# A two-helix minibinder on a ketosteroid isomerase-like protein

A phenylalanine on a β-strand is the landmark of this site on a ketosteroid isomerase-like protein from Actinomycetota. Methionines and other greasy side chains accompany it, with charged residues around the rim. The binder is a 65-residue miniprotein that presents two helices and an N-terminal loop.

Target sequence: MSATAPSLTDEQIFKATRDCIAAWNSLDVEATLATYTDDVVYNDPKTRGRIVGKDDLRRYLTKFFKVWDMQFTVVEEHRLAGQDAQLCMWDCRITHRAGGETITVSGMDICGVRGNQLCRDEAFMDTLPLEPLIAAQR

Starting binder: SSRIFRAVSTPEGRARAKRLLEKMYDVAERQAKRKAAESGGEEAELYRRTFEEAASVLEDALKKD

Folding the sequences together gives this model.
Amino acid sequence: MSATAPSLTDEQIFKATRDCIAAWNSLDVEATLATYTDDVVYNDPKTRGRIVGKDDLRRYLTKFFKVWDMQFTVVEEHRLAGQDAQLCMWDCRITHRAGGETITVSGMDICGVRGNQLCRDEAFMDTLPLEPLIAAQR
Amino acid sequence: SSRIFRAVSTPEGRARAKRLLEKMYDVAERQAKRKAAESGGEEAELYRRTFEEAASVLEDALKKD
Repeated sequence: MSATAPSLTDEQIFKATRDCIAAWNSLDVEATLATYTDDVVYNDPKTRGRIVGKDDLRRYLTKFFKVWDMQFTVVEEHRLAGQDAQLCMWDCRITHRAGGETITVSGMDICGVRGNQLCRDEAFMDTLPLEPLIAAQR
Repeated sequence: SSRIFRAVSTPEGRARAKRLLEKMYDVAERQAKRKAAESGGEEAELYRRTFEEAASVLEDALKKD
């Protein structure tokens, strides 16, 4: 099944994604959810399958934001040809909220946009560097 | 205001993007195996295809200029 013809400019796609990243950086669950469509499909290395819709995403983000303080900086943005989507590369300063060292991890997302919100968000990052931070909290 | 770098337009940025992409191939394979164990082979395969789409975008950007 093919996607509908793209209707958004690069600037609109990049802005929707940056607004979402700013909301993640606020560590506010409801502000973050507001940057996604009601039918969002979300996936990252820690999810147990794709999360569909805001109800399940709220539950996931609530747990995630209790554990991690994260500050993302966008590094590169690359429009996907023929789609209302981009590849967004980022660095993230991340600290376990119980305390400890801050580290930087790099990663990237495919972000699909509808209107001014993300309808698709697939994150790629290495989670192994997080394990020592979790262990240090024992 | 945040600084947004178009890193592939400089030699340093291109080198950094290339290293990230190479690392992400290993990461994606490990995560696909994890997805297979936790959520099944179809989820793992979709994850791999989605990663290949992302990697192709970045590889194409690295070839230009």

All structures and binding outcomes here are computer predictions, not measurements. Each mutant is built on the best design so far, the baseline, and compared with it.

## 1. I4→V

The binder's I4, in the N-terminal loop, grazes target R18 and E77. In the I4→V mutant, the predicted interaction is preserved, and the baseline stands. Valine settles against target V75 and E76, apparently an even trade.

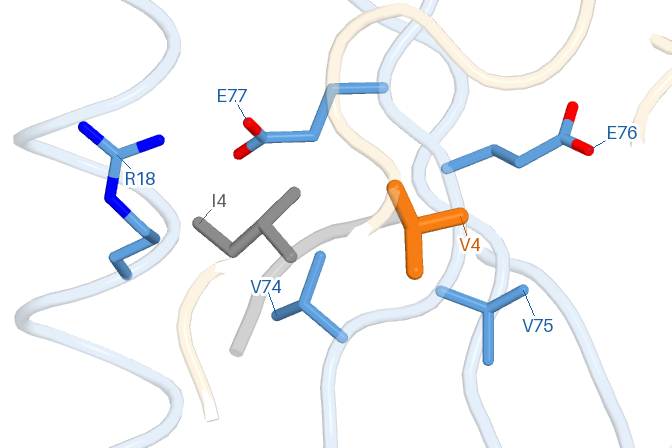
I4→V near target R18 and V74 through E77, with the old side chain gray, the new one orange and target residues blue. Throughout, dashed lines are the polar contacts of just the one model drawn; the discussion ignores those that don't recur across predictions.

## 2. A7→F

Farther along the loop, A7 rests on target E76. Computationally, the A7→F mutant binds comparably to the baseline and is not kept. The ring also reaches target V75, and binder Q31 gains a hydrogen bond to target T127, with no evident benefit.

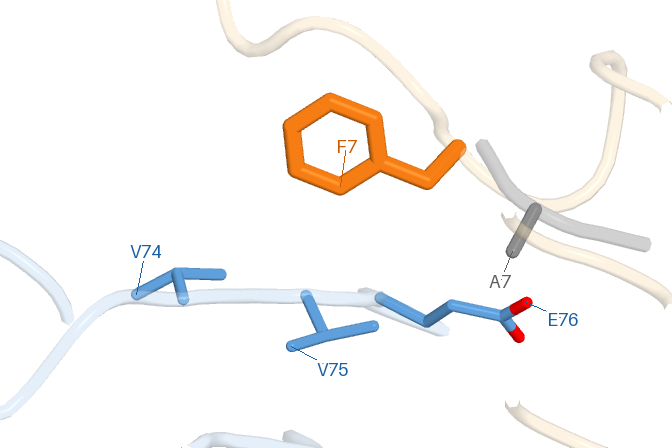
A7→F beside target V74, V75 and E76.

## 3. Y47→W and V57→L

On helix 2, Y47 lies against target F124, and V57 against target L80 and L87. Together, these substitutions are predicted to disfavor binding, so both are dropped. The mutant cannot be placed reliably. Extra bulk may crowd the interface, though either change could be responsible.

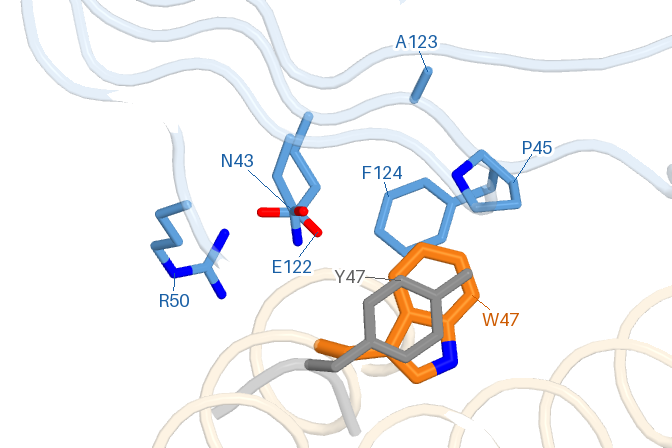
Y47→W near target P45, E122 and F124, with the mutant laid onto the earlier design's pose.

## 4. F5→L

The loop's F5 only brushes target V74, V75 and E76. Predicted binding under F5→L is preserved, leaving the baseline in place. The binder shifts, and the leucine's backbone hydrogen-bonds to that of target E77. Gains and losses along helix 1 seem to cancel.

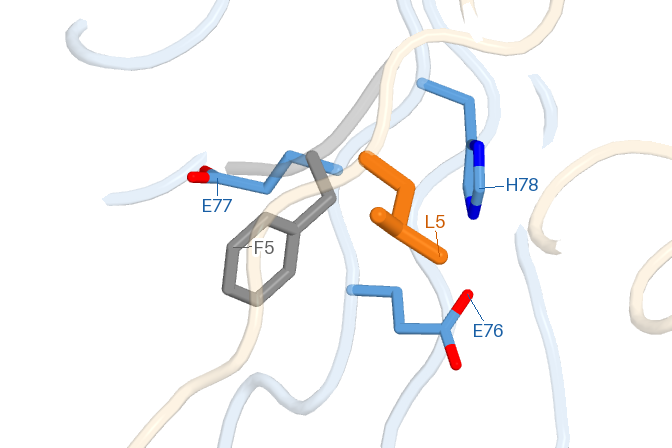
F5→L by target E76, E77 and H78, with the old binder laid onto the new pose.

## 5. E43→L and A61→E

On helix 2, E43 forms a salt bridge with target R50, while A61 skims target H78. In the double mutant, the predicted interaction is greatly weakened, and neither substitution is kept. No trustworthy pose emerges. Leucine cannot pair with arginine's charge, a plausible cost, but A61→E may contribute too.

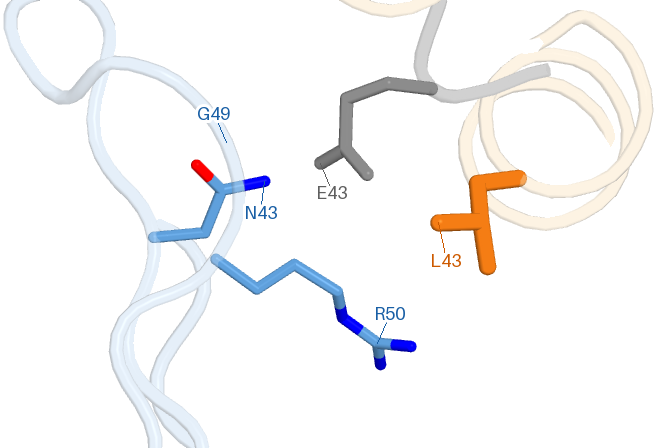
E43→L near target N43, G49 and R50.

## 6. E53→D

E53, midway along helix 2, hydrogen-bonds to target Q83 and makes a salt bridge with target R120. Computationally, the E53→D mutant binds less well than the baseline and is set aside. Aspartate holds no steady contact. It keeps the charge but is one methylene shorter, so reach probably matters.

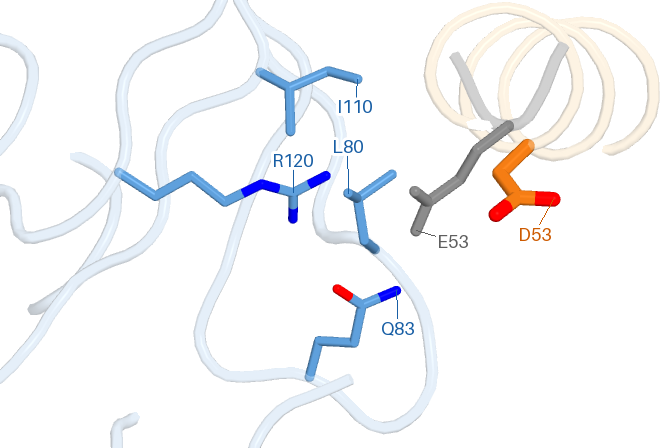
E53→D with target L80, Q83, I110 and R120.

## 7. A54→S

The neighboring A54 sits against target I110. A54→S has a neutral influence on predicted binding, so alanine stays. In a shifted pose, serine hydrogen-bonds to target R50 and E122 and touches F124. Binder K35 loses its bonds to target N43 and D44, perhaps offsetting the gain.

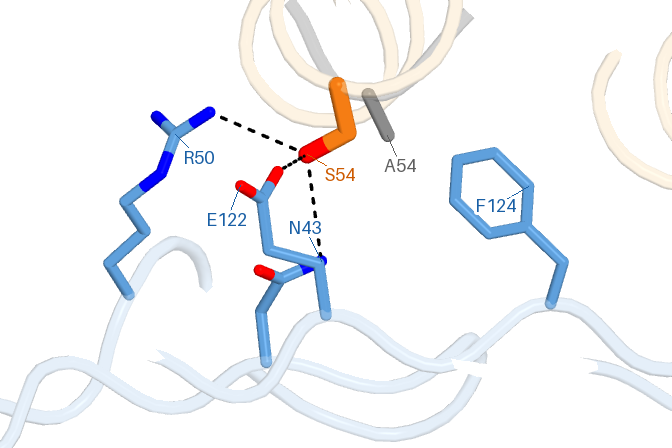
A54→S near target R50, E122 and F124, with the old binder laid onto the new pose.

## 8. E53→T and A61→S

These substitutions replace E53, the partner of target Q83 and R120, and A61, at the edge of target H78. Predicted binding is impaired, and the baseline holds. Serine gains a hydrogen bond to H78, but threonine finds no lasting partner. That fits the need for reach suggested by aspartate, although this pair does not isolate it.

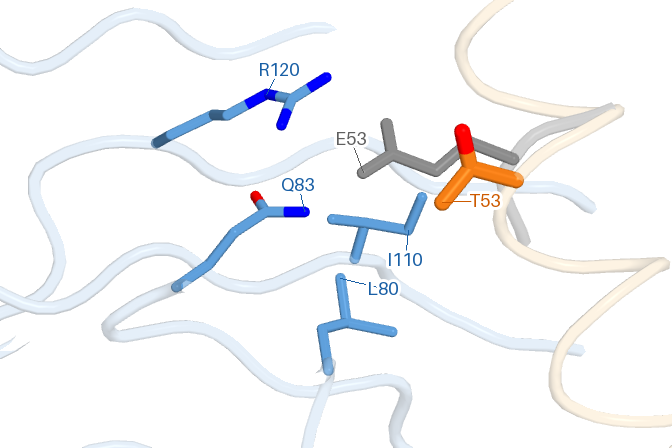
E53→T with target L80, Q83, I110 and R120.

## 9. M24→F and E38→P

On helix 1, M24 nestles against target M108, F124 and M125, while E38 lightly touches target T47 and R48. In this mutant, the predicted interaction is weakened, and both substitutions are discarded. Its placement is uncertain. A rigid ring may fit less well than flexible methionine, or proline may disrupt the helix.

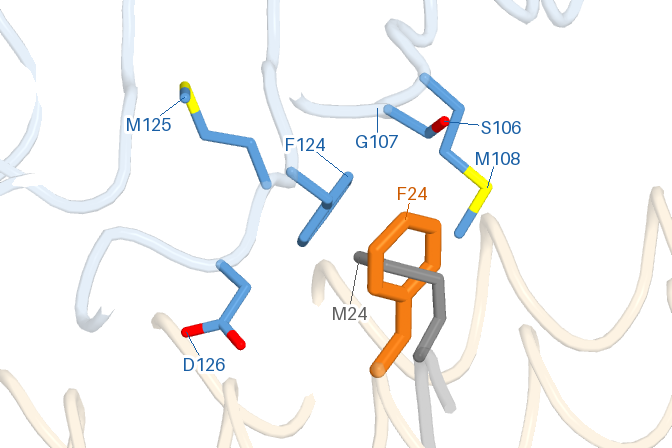
M24→F among target M108, F124, M125 and D126.

## 10. Q31→D

Q31, on helix 1, leans on target P45. Computationally, the Q31→D mutant binds far more favorably and becomes the baseline. Aspartate itself scarcely touches target P45 and M125. However, binder R34 now hydrogen-bonds to the P45 backbone, K35 packs against that proline, and F5 meets target F14. The shorter side chain may let its helical neighbors settle onto the target loop.

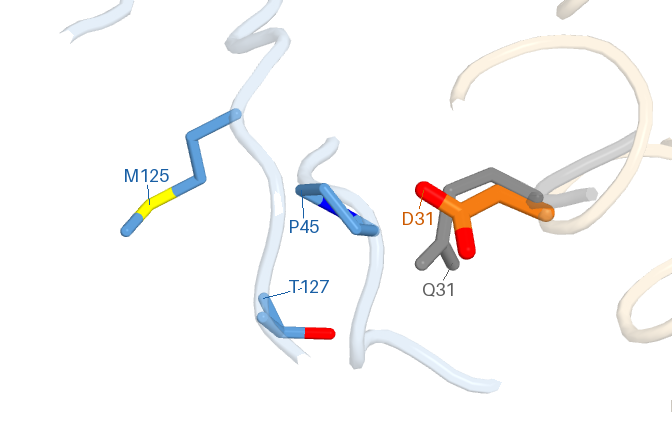
Q31→D beside target P45, M125 and T127.

## 11. I4→V

In the D31 baseline, I4 makes only glancing contact with target E77. I4→V is predicted to have a neutral influence on binding and is not retained. Valine has no stable contact, but there was apparently little to lose.

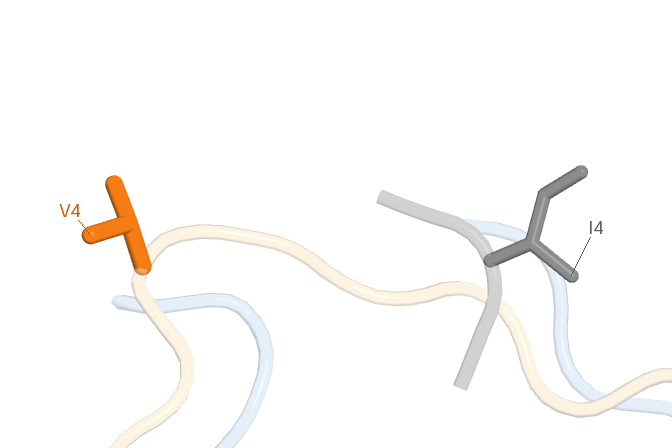
I4→V with the old binder laid onto the new pose and no target residue close enough to draw.

## 12. A54→L

A54 now faces target M108, I110 and F124. Predicted binding under A54→L is impaired, so alanine remains. Leucine additionally reaches target L87, but binder F51 loses target M108 and binder L20 loses target G107. Since serine was tolerated earlier, size is the likely problem: leucine may prop the helices away from the sheet.

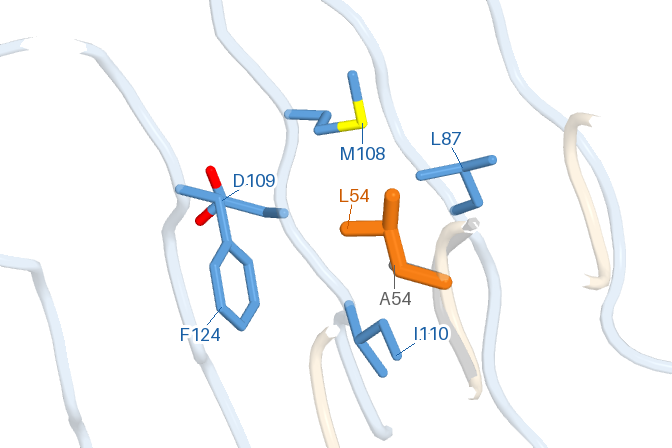
A54→L among target L87, M108, I110 and F124.

## 13. L46→W

L46, early in helix 2, lies against target R50. In the L46→W mutant, the predicted interaction is strengthened, giving a new baseline. Tryptophan keeps R50 and both packs against and hydrogen-bonds to target E122, although binder F5 leaves target F14. A broad ring with an NH donor plausibly suits this charged rim better than leucine.

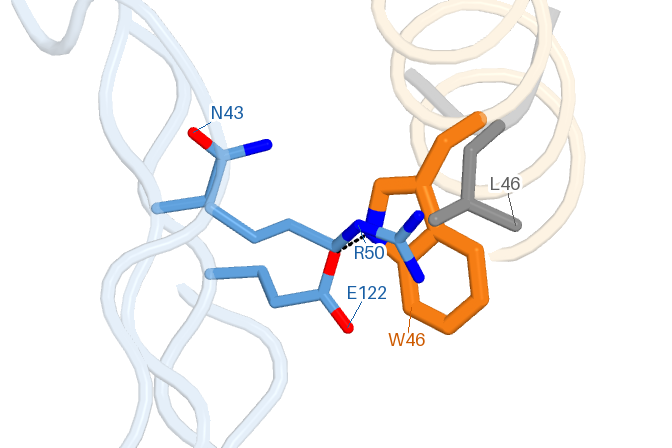
L46→W with target N43, R50 and E122.

## 14. D31→E

On helix 1, D31 just brushes target P45 and M125. Computationally, the D31→E mutant binds less favorably, and aspartate stays. Glutamate rests on P45 much as glutamine did. Both longer residues fare worse than aspartate, which suggests that shortness matters and negative charge alone is not enough.

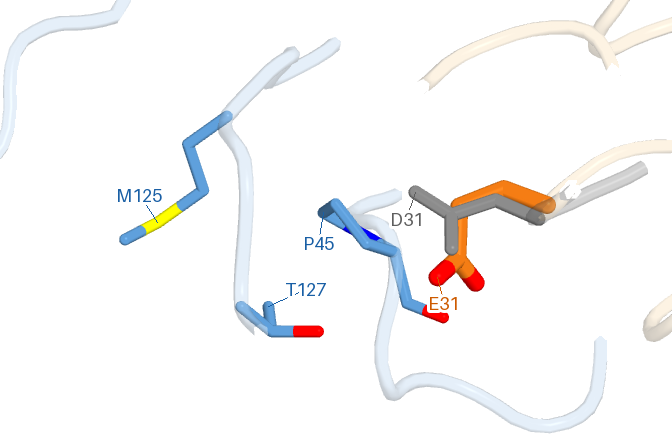
D31→E beside target P45, M125 and T127.

## 15. L20→F and T50→S

L20, on helix 1, covers target M89, S106, G107 and M108. T50, on helix 2, hydrogen-bonds to target E122 and packs against it and F124. The two substitutions together favor predicted binding and enter the baseline. Phenylalanine covers the same patch, perhaps more fully, while serine gives up packing and hydrogen-bonds to both R120 and E122 on the target. Either could account for the gain.

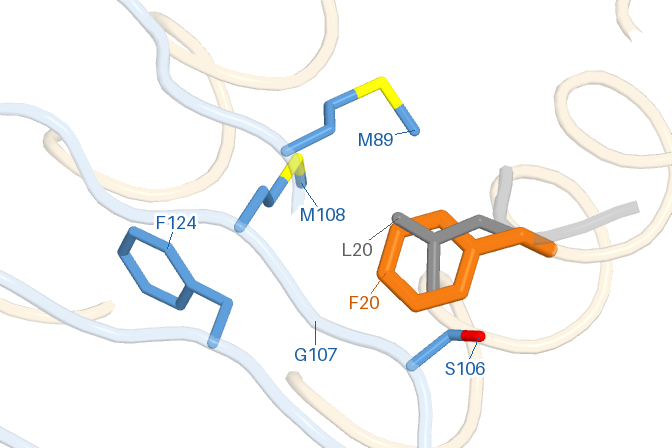
L20→F over target M89, S106, G107, M108 and F124.

## 16. A7→L, V8→L, K18→R and S56→G

In the loop, A7 grazes target V75 and E76, and V8 rests on E76. The helical K18 and S56 have no steady target contact. Predicted binding is improved, and all four substitutions carry forward.

L7 packs against V75 and E76 and bonds backbone to backbone with V75. Both leucines hydrogen-bond to E76 through their backbones, and binder I4 gains target V74. Binder R18 and G56 remain out of contact. A better-seated loop is the likely explanation, though no single substitution can take the credit.

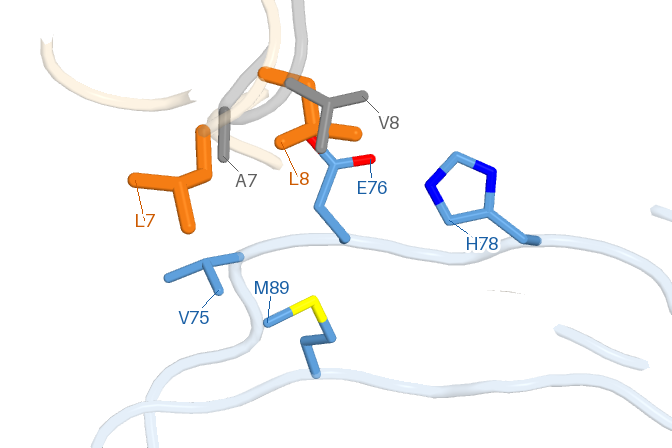
A7→L and V8→L near target V75, E76, H78 and M89.

## 17. I4→N and E38→R

The loop's I4 now packs against target R18 and V74, and E38 on helix 1 makes a backbone hydrogen bond with target R48. In this mutant, the predicted interaction is preserved, and the baseline is unchanged. Asparagine disengages, while arginine lies against R48. Binder D31 gains contact with target P45 as K35 and Y47 lose it, with no apparent net effect.

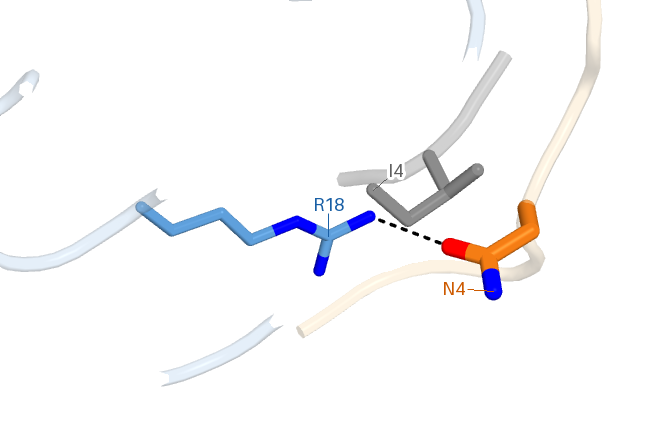
I4→N near target R18, with the old binder laid onto the new pose.

## 18. R3→K, L7→N, E43→W and A61→G

In the loop, R3 has no steady partner and L7 grips target V75 and E76. On helix 2, E43 touches target G49 and bonds to both the side chain and backbone of R50, while A61 rests on target H78. Computationally, this mutant binds far less well and is rejected.

K3 stays free, N7 keeps only a backbone bond to E76, and G61 loses H78. W43 lies against G49 and R50 without the polar bonds, and binder W46 loses its hydrogen bond to target E122. Loosening both the loop and the R50 region probably explains the drop, but the shares cannot be separated.

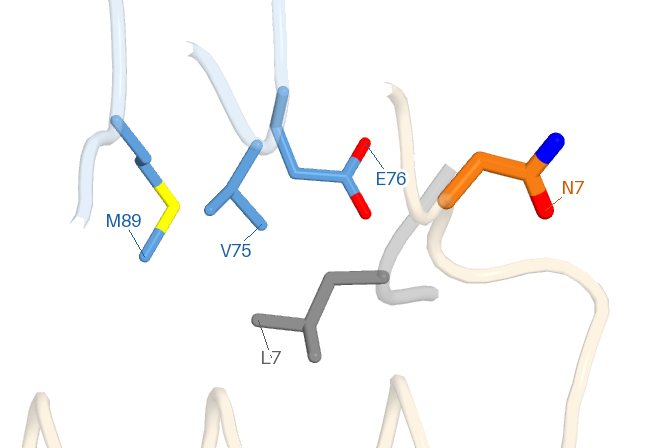
L7→N near target V75, E76 and M89.

## 19. I4→V

I4 sits against target R18 and V74. I4→V has a neutral influence on predicted binding, and isoleucine stays. Valine lets go of both residues, suggesting that these contacts contribute little.

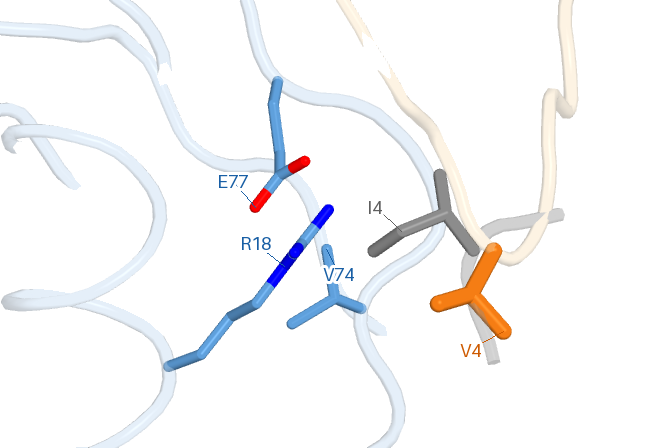
I4→V near target R18, V74 and E77.

## What the predictions favor

The best design is mutant 16, carrying A7→L, V8→L, K18→R, L20→F, Q31→D, L46→W, T50→S and S56→G. Its interface is modelled with confidence, and its predicted binding is far better than that of the starting design.

Final binder: SSRIFRLLSTPEGRARARRFLEKMYDVAERDAKRKAAESGGEEAEWYRRSFEEAAGVLEDALKKD

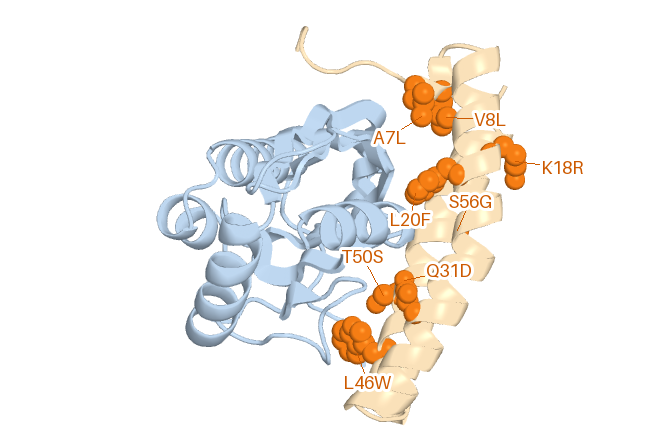
The final complex, with the target pale blue, the binder pale orange and side chains that differ from the start as orange spheres.

The predictions favor a close hydrophobic fit over target M89, M108, I110 and F124, supplied by binder F20, M24, Y47, F51, A54 and L58. Position 54 should stay small. Larger residues at 24, 47 and 57 also fared poorly, though only in paired substitutions.

At the rim, the predictions favor polar side chains of suitable length. Binder E53 reaches target Q83 and R120, E43 pairs with target R50, and W46 and S50 hydrogen-bond to target E122. By the target's P45 loop, a short aspartate at 31 does best, with binder K35 making the hydrogen bonds. The N-terminal loop appears well served by leucines at 7 and 8 along target V75 and E76, whereas position 4 is forgiving.

The changes to avoid are bulk at 54, a longer side chain at 31, a shorter one at 53 and, less certainly, loss of the acid at 43.